Biochemist: The target is Transcription regulator PadR N-terminal domain-containing protein.

Target sequence: MPDKDIVQNYVTELKRGNLVLAVLGSLNTPHYGYALLQTLQEKGMDIEANTLYPLLRRLEKQELLVSDWDTTESRPRKYYTISKTGKAVRTKLFEEWKEMQKSLIGIYSEG

Starting minibinder: MKKRKISREELKDFLEDFADDLYDLFKDENGSGASAGDYKAWFEEFVDKMEDDLLEEDLEDFF

The two are predicted to dock like this:
């Protein structure tokens, strides 16, 4: 089924930009990865854990997120918050996202 | 940007940071009565499904 593989490849590409925006948009307040996953799924972003956790690691290594350990429970749990750099990147990414949506609507409206 | 694969030690450290989160996820999906063998199978699938390009790192570059 080459059609299915081709569509999934392009869905994956489309999701990658939206996933970053969704994550950065959700982390104005601190979240555990587990809580963030639940929040995104509740909002209709069907992201899988095996995609979210590597993305959180990457965004932290890129300094778009900061992390710390919550020690209020018996075992520490890592939480994430957007950094100042992350906020600047998010603003630019969201403006680019809006321009892309306007362009796509324009293309499809000429049909 | 040059990319390299995450090392085995880096993957271990990464997964250990989320050990409690991963167990909570397993319990949510499979119920509190699920066995240790059920978790092992779930965890192997979790690792198998991780996207390779999300685990690649830029060589000593940030920003």

Structural biologist: All structures and binding effects here are computed, not measured.

Biochemist: Are the binder substitutions Asp21→Thr, Asp28→Asn and Leu54→Gln tolerated together without loss of affinity?

Structural biologist: No, predicted affinity falls, so the starting design remains the parent. Its Asp21 hydrogen-bonds to the target's Tyr53 and Gly33–Tyr34 backbone, and pairs with Arg77. Neutral threonine cannot keep that salt bridge, but the variant has no reliable pose, and the other substitutions also alter contacting residues.

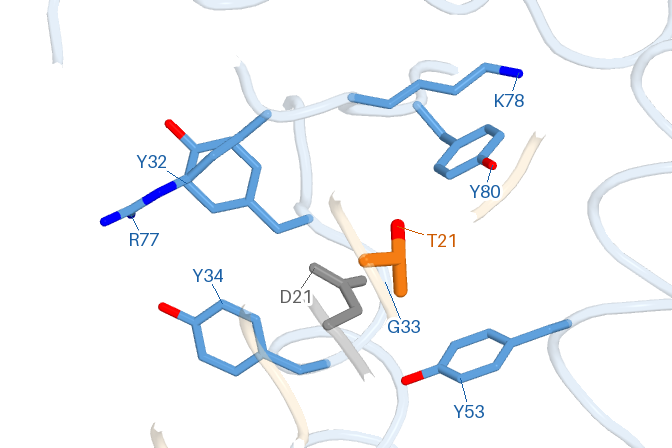
Asp21→Thr, with the old side chain gray, the new one orange, and target residues including Tyr34, Tyr53 and Arg77 blue. In every panel, a dashed line is a polar contact in that particular model; a bond that most other predictions lack is treated as absent in the text.

Biochemist: Would Leu25→Ile with Asp53→Glu make binding worse or better?

Structural biologist: Better, by prediction, and this becomes the parent. Ile25 keeps leucine's packing against target Tyr34, Leu37 and Tyr53. The longer Glu53 retains the salt bridge to target Arg16 and reaches Asn50 and Thr51. The pose shifts, bringing binder Phe62 onto target Pro54 and Arg57. Neither substitution can be credited alone.

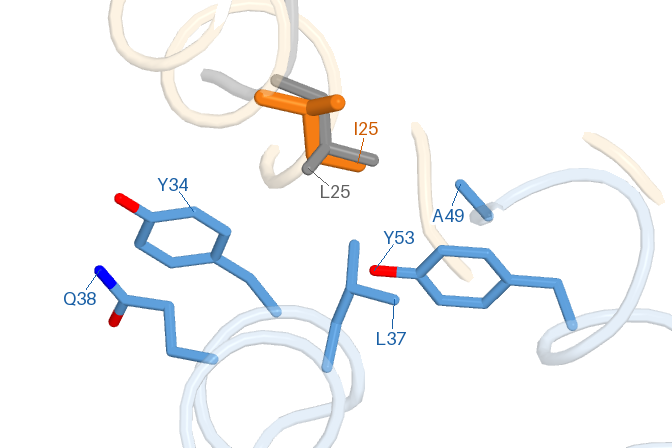
Leu25→Ile beside target Tyr34, Leu37 and Tyr53.

Biochemist: Does Asp61→Glu make a better or a worse binder?

Structural biologist: Neither; predicted binding is comparable, and the parent stays. Both acids only graze target Arg58 and Lys61, and glutamate's extra length adds just a brush with Gln62.

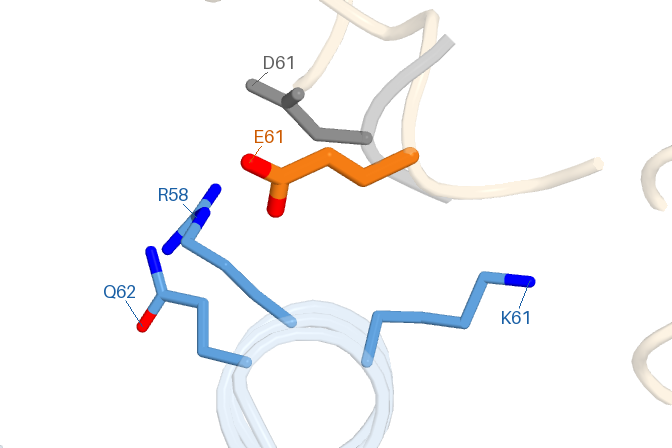
Asp61→Glu near target Arg58, Lys61 and Gln62.

Biochemist: For Asp28→Leu, which way does binding move?

Structural biologist: Downward in the model, so the parent stays. Asp28, in helix 2, hydrogen-bonds to target Tyr34 and Gln38. Leucine merely rests against Gln38, and losing those bonds may be the cost.

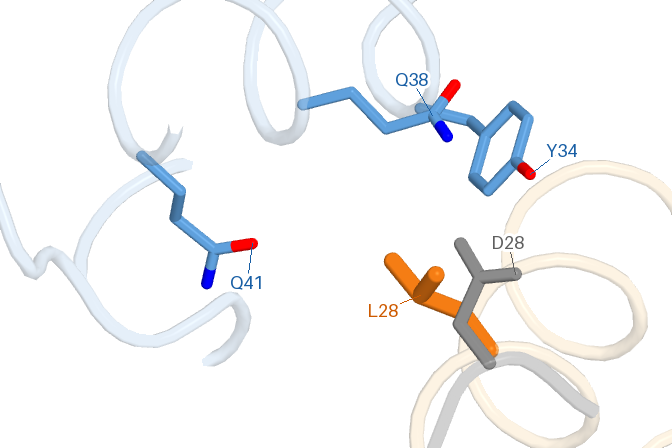
Asp28→Leu with target Tyr34, Gln38 and Gln41.

Biochemist: Before I order a variant with Asp13→Trp, Phe18→Asp and Phe62→Trp, do they hurt binding?

Structural biologist: Yes, predicted binding suffers greatly, leaving no dependable pose. Asp13 has no lasting contact, but Phe18 packs against target Tyr53, and binder Phe62 against target Pro54 and Arg57. A charge replacing one ring, or extra bulk at the other, could spoil that packing.

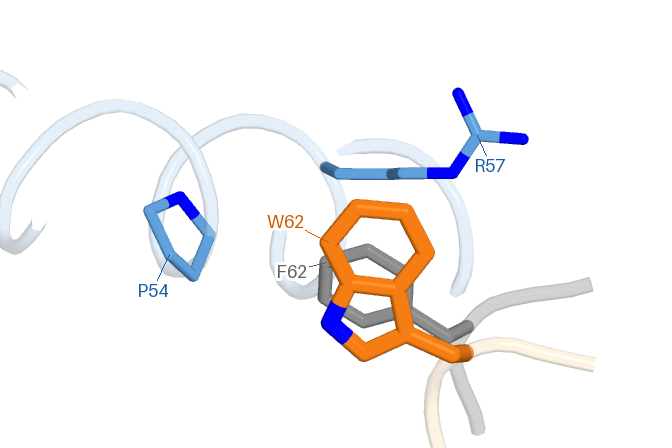
Phe62→Trp beside target Pro54 and Arg57.

Biochemist: Do Phe14→Val and Asp17→Asn together damage the interface?

Structural biologist: Yes, binding is expected to suffer badly. In helix 1, Phe14 lies against target Tyr53 and Arg57, while binder Asp17 pairs with target Lys78. Shrinking one and neutralizing the other probably loosens this helix's hold, though the variant cannot be placed reliably.

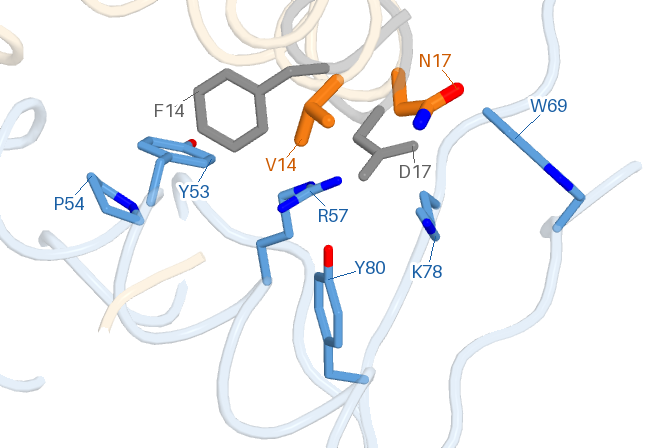
Phe14→Val and Asp17→Asn with target Tyr53, Arg57 and Lys78.

Biochemist: Is the combination of Asp17→Trp, Met50→Asn and Phe62→Trp tolerated?

Structural biologist: No, computed affinity drops sharply, and the pose is uncertain. The binder gives up the charge facing target Lys78, swaps a hydrophobic side chain for a shorter polar one at target Asn50 and Pro54, and enlarges its loop ring. Any of these could contribute.

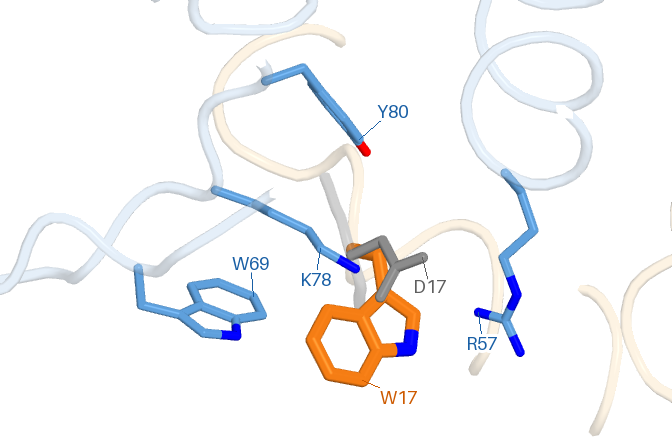
Asp17→Trp, laid onto the parent's pose, near target Trp69 and Lys78.

Biochemist: Hypothetically, would Asp24→Trp make binding worse or better?

Structural biologist: Worse, by prediction, so the parent is unchanged. Tryptophan still touches target Tyr34 but forfeits the salt bridge to Arg77, and binder Asp28 stops packing against that tyrosine. Charge seems more useful than bulk here.

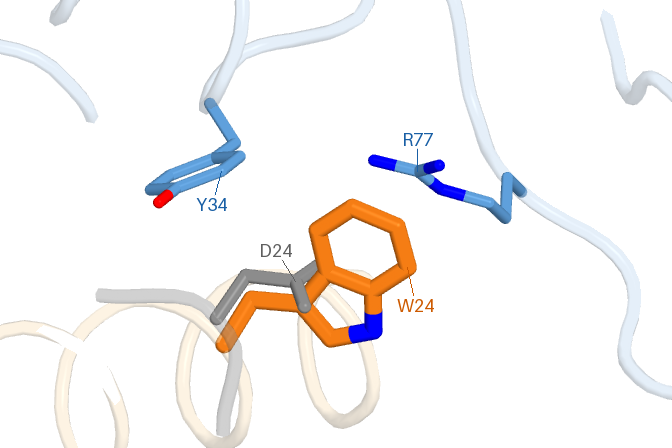
Asp24→Trp beside target Tyr34 and Arg77.

Biochemist: Do Asp28→Leu, Leu54→Val and Phe62→Tyr make a better or a worse binder?

Structural biologist: A better one in the model, and all three carry forward. Tyr62 stays against target Arg57 and hydrogen-bonds to Lys78, while neighboring binder residues gain contacts with target Arg57 and Lys61. Val54 keeps the contact with target Pro54. Leu28, unfavorable alone, hardly reaches the target, so the other substitutions may compensate for it.

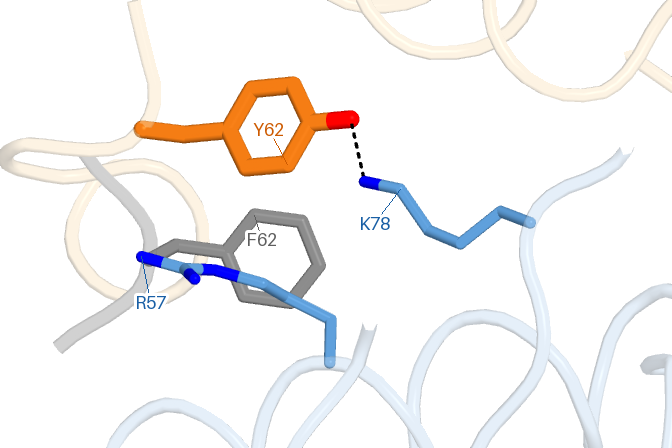
Phe62→Tyr with target Arg57 and Lys78, the old binder laid onto the new pose.

Biochemist: For Phe18→Ala with Glu57→Gln, what is the direction of any change?

Structural biologist: Steeply downward for predicted binding, with no trustworthy pose. Phe18 nestles against target Tyr53, Lys78 and Tyr80, a surface alanine cannot cover. Binder Glu57 bonds to target Lys61 through backbone, so the missing ring is the likelier cause, though it isn't isolated.

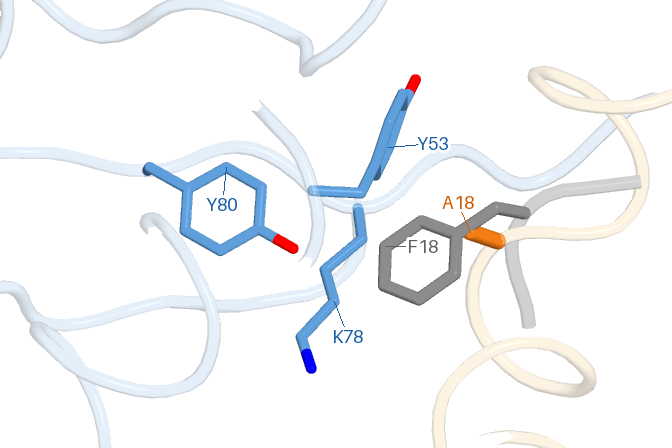
Phe18→Ala with target Tyr53, Lys78 and Tyr80.

Biochemist: Before Asp21→Val with Tyr62→Trp goes on the order sheet, does it hurt binding?

Structural biologist: Yes, severely by prediction, and no clear pose emerges. Valine cannot reproduce Asp21's polar network, and tryptophan lacks the hydroxyl suited to target Lys78. Either loss might matter.

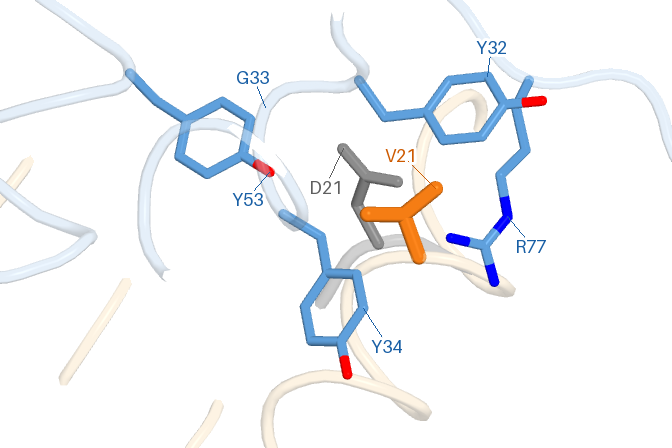
Asp21→Val, laid onto the parent's pose, near target Tyr34, Tyr53 and Arg77.

Biochemist: Would Phe14→Trp, Phe46→Tyr and Glu53→Gln damage the interface?

Structural biologist: Yes, modelled binding is far weaker. Phe14 meets target Arg57, and binder Phe46 meets target Ala49 and Asn50, where larger side chains may fit poorly. Gln53 also lacks the charge to pair with target Arg16. Without a credible pose, these remain guesses.

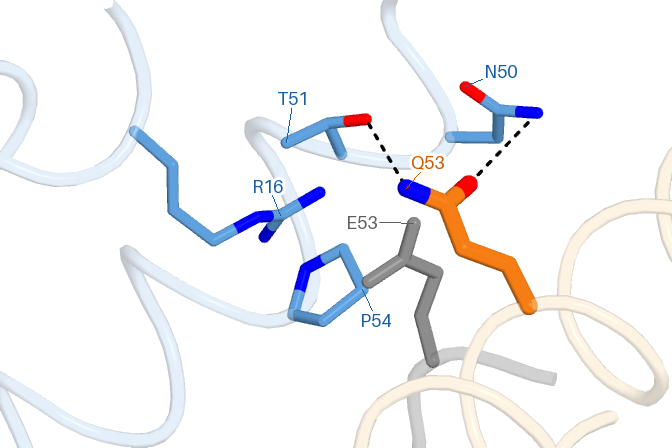
Glu53→Gln near target Arg16, Asn50 and Thr51.

Biochemist: Are Asp21→Glu, Asp58→Gln and Tyr62→Gln tolerated?

Structural biologist: No, much predicted affinity is lost, and the pose is unresolved. Glu21 keeps the charge but may be too long for aspartate's hydrogen bonds. The binder also loses the acid paired with target Arg58 and the ring against Arg57, so the cause is ambiguous.

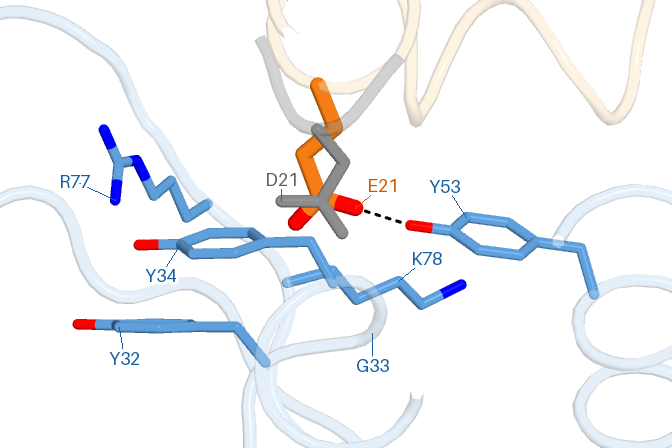
Asp21→Glu with target Gly33, Tyr34, Tyr53 and Arg77.

Biochemist: Would Glu60→Ser make binding worse or better?

Structural biologist: Better, as computed, giving a new parent. This loop position loses its salt bridge to target Lys61 and backbone bond to Arg57, and serine makes no stable contact, which doesn't explain the gain. The benefit may be indirect: although some other contacts disappear, binder Glu57 now pairs with target Arg16, and binder Leu59 settles on target Pro54.

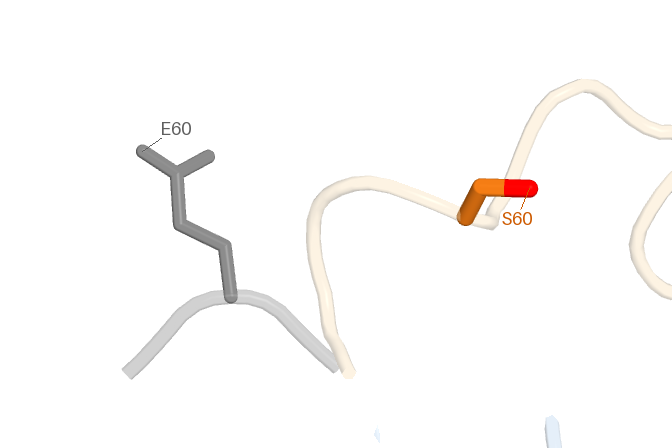
Glu60→Ser, the old binder laid onto the new pose, with no target residue close enough to draw.

Biochemist: Does Ala19→Glu give a better or a worse binder?

Structural biologist: Neither; it is predicted to be comparable and isn't kept. Glutamate forms a salt bridge with target Arg75, which alanine only skims. The cost of stripping water from both charges may cancel the benefit.

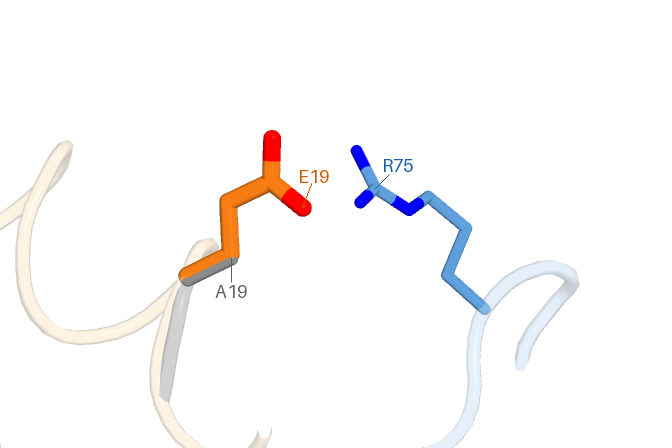
Ala19→Glu beside target Arg75.

Biochemist: Which way does binding go with Asp21→Phe and Glu57→Gln?

Structural biologist: Far downward in the prediction, with no convincing pose. The acids pairing with target Arg77 and Arg16 both disappear, and a bulky ring probably suits the target's Gly33–Tyr34 backbone poorly, since it cannot replace aspartate's hydrogen bonds.

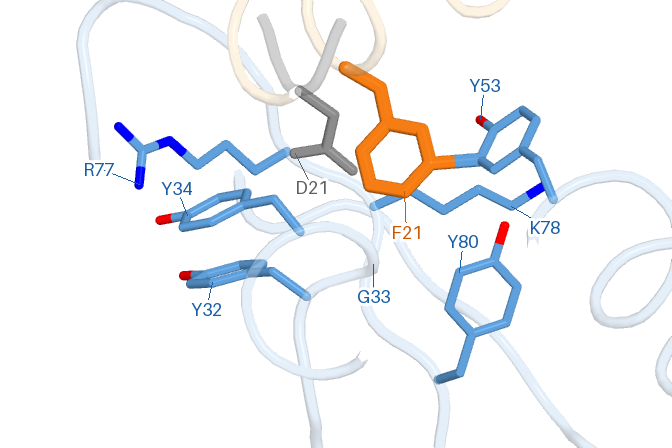
Asp21→Phe near target Gly33, Tyr34, Tyr53 and Arg77.

Biochemist: Before I order Glu9→Lys, Leu22→Met and Asp38→Glu together, do they hurt binding?

Structural biologist: Yes, predicted binding suffers heavily, so the parent stays. Met22 packs more fully against target Tyr53, but binder Glu57 loses target Arg16, and binder Leu59 leaves target Pro54. Binder positions 9 and 38 have no persistent contact before or after, so the contacts explain this only partly.

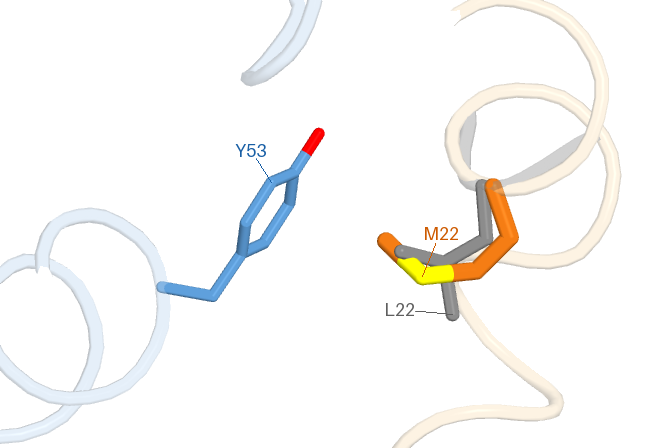
Leu22→Met beside target Tyr53.

Biochemist: Do Ala19→Pro, Leu22→Met and Glu53→Thr damage the interface?

Structural biologist: No, they are predicted to benefit binding, and all are kept. Binder Met22 and Asp21 gain packing against target Tyr53. Thr53 trades the salt bridge with target Arg16 for a hydrogen bond to Asn50, while binder Pro19 makes no sustained contact. Met22 also appears in the previous variant, so its packing alone cannot account for both outcomes.

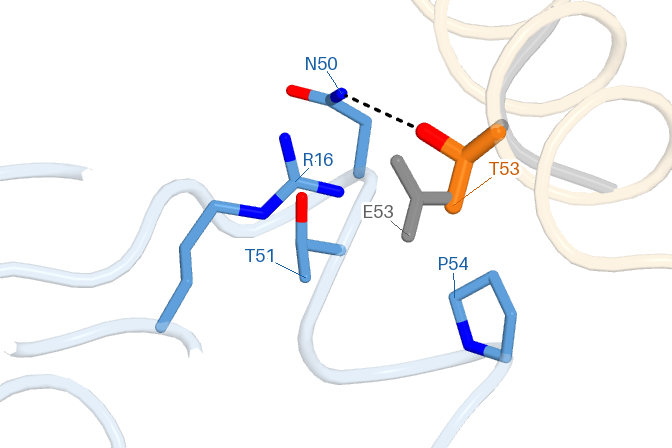
Glu53→Thr with target Arg16, Asn50, Thr51 and Pro54.

Biochemist: Which design is best overall?

Structural biologist: That last variant, with a confidently modelled interface and far better predicted binding than the start. It carries Ala19→Pro, Leu22→Met, Leu25→Ile, Asp28→Leu, Asp53→Thr, Leu54→Val, Glu60→Ser and Phe62→Tyr.

Final sequence: MKKRKISREELKDFLEDFPDDMYDIFKLENGSGASAGDYKAWFEEFVDKMEDTVLEEDLSDYF

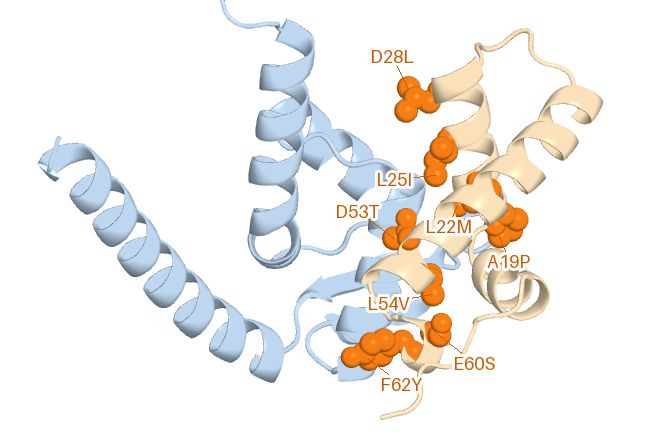
The final complex, target pale blue and binder pale orange, with side chains that differ from the start as orange spheres.

Biochemist: What does this target want from a binder?

Structural biologist: The predictions favor acids at binder positions 17, 21 and 24, facing target Lys78 and Arg77, with the short Asp21 also bonding to the target's backbone. They favor phenylalanines at 14 and 18 and hydrophobic side chains at 22 and 25, gathered around target Tyr53. Binder Met50, Val54 and Leu59 supply nonpolar cover for target Pro54, and binder Glu57 pairs with target Arg16.

They disfavor replacing Asp21, shrinking those phenylalanines, or putting tryptophan at 24 or 62, though among these only Asp24→Trp is assessed alone. Nor do they reward every salt bridge: adding one at binder position 19 changes little, and at 60 a small, neutral serine is preferred.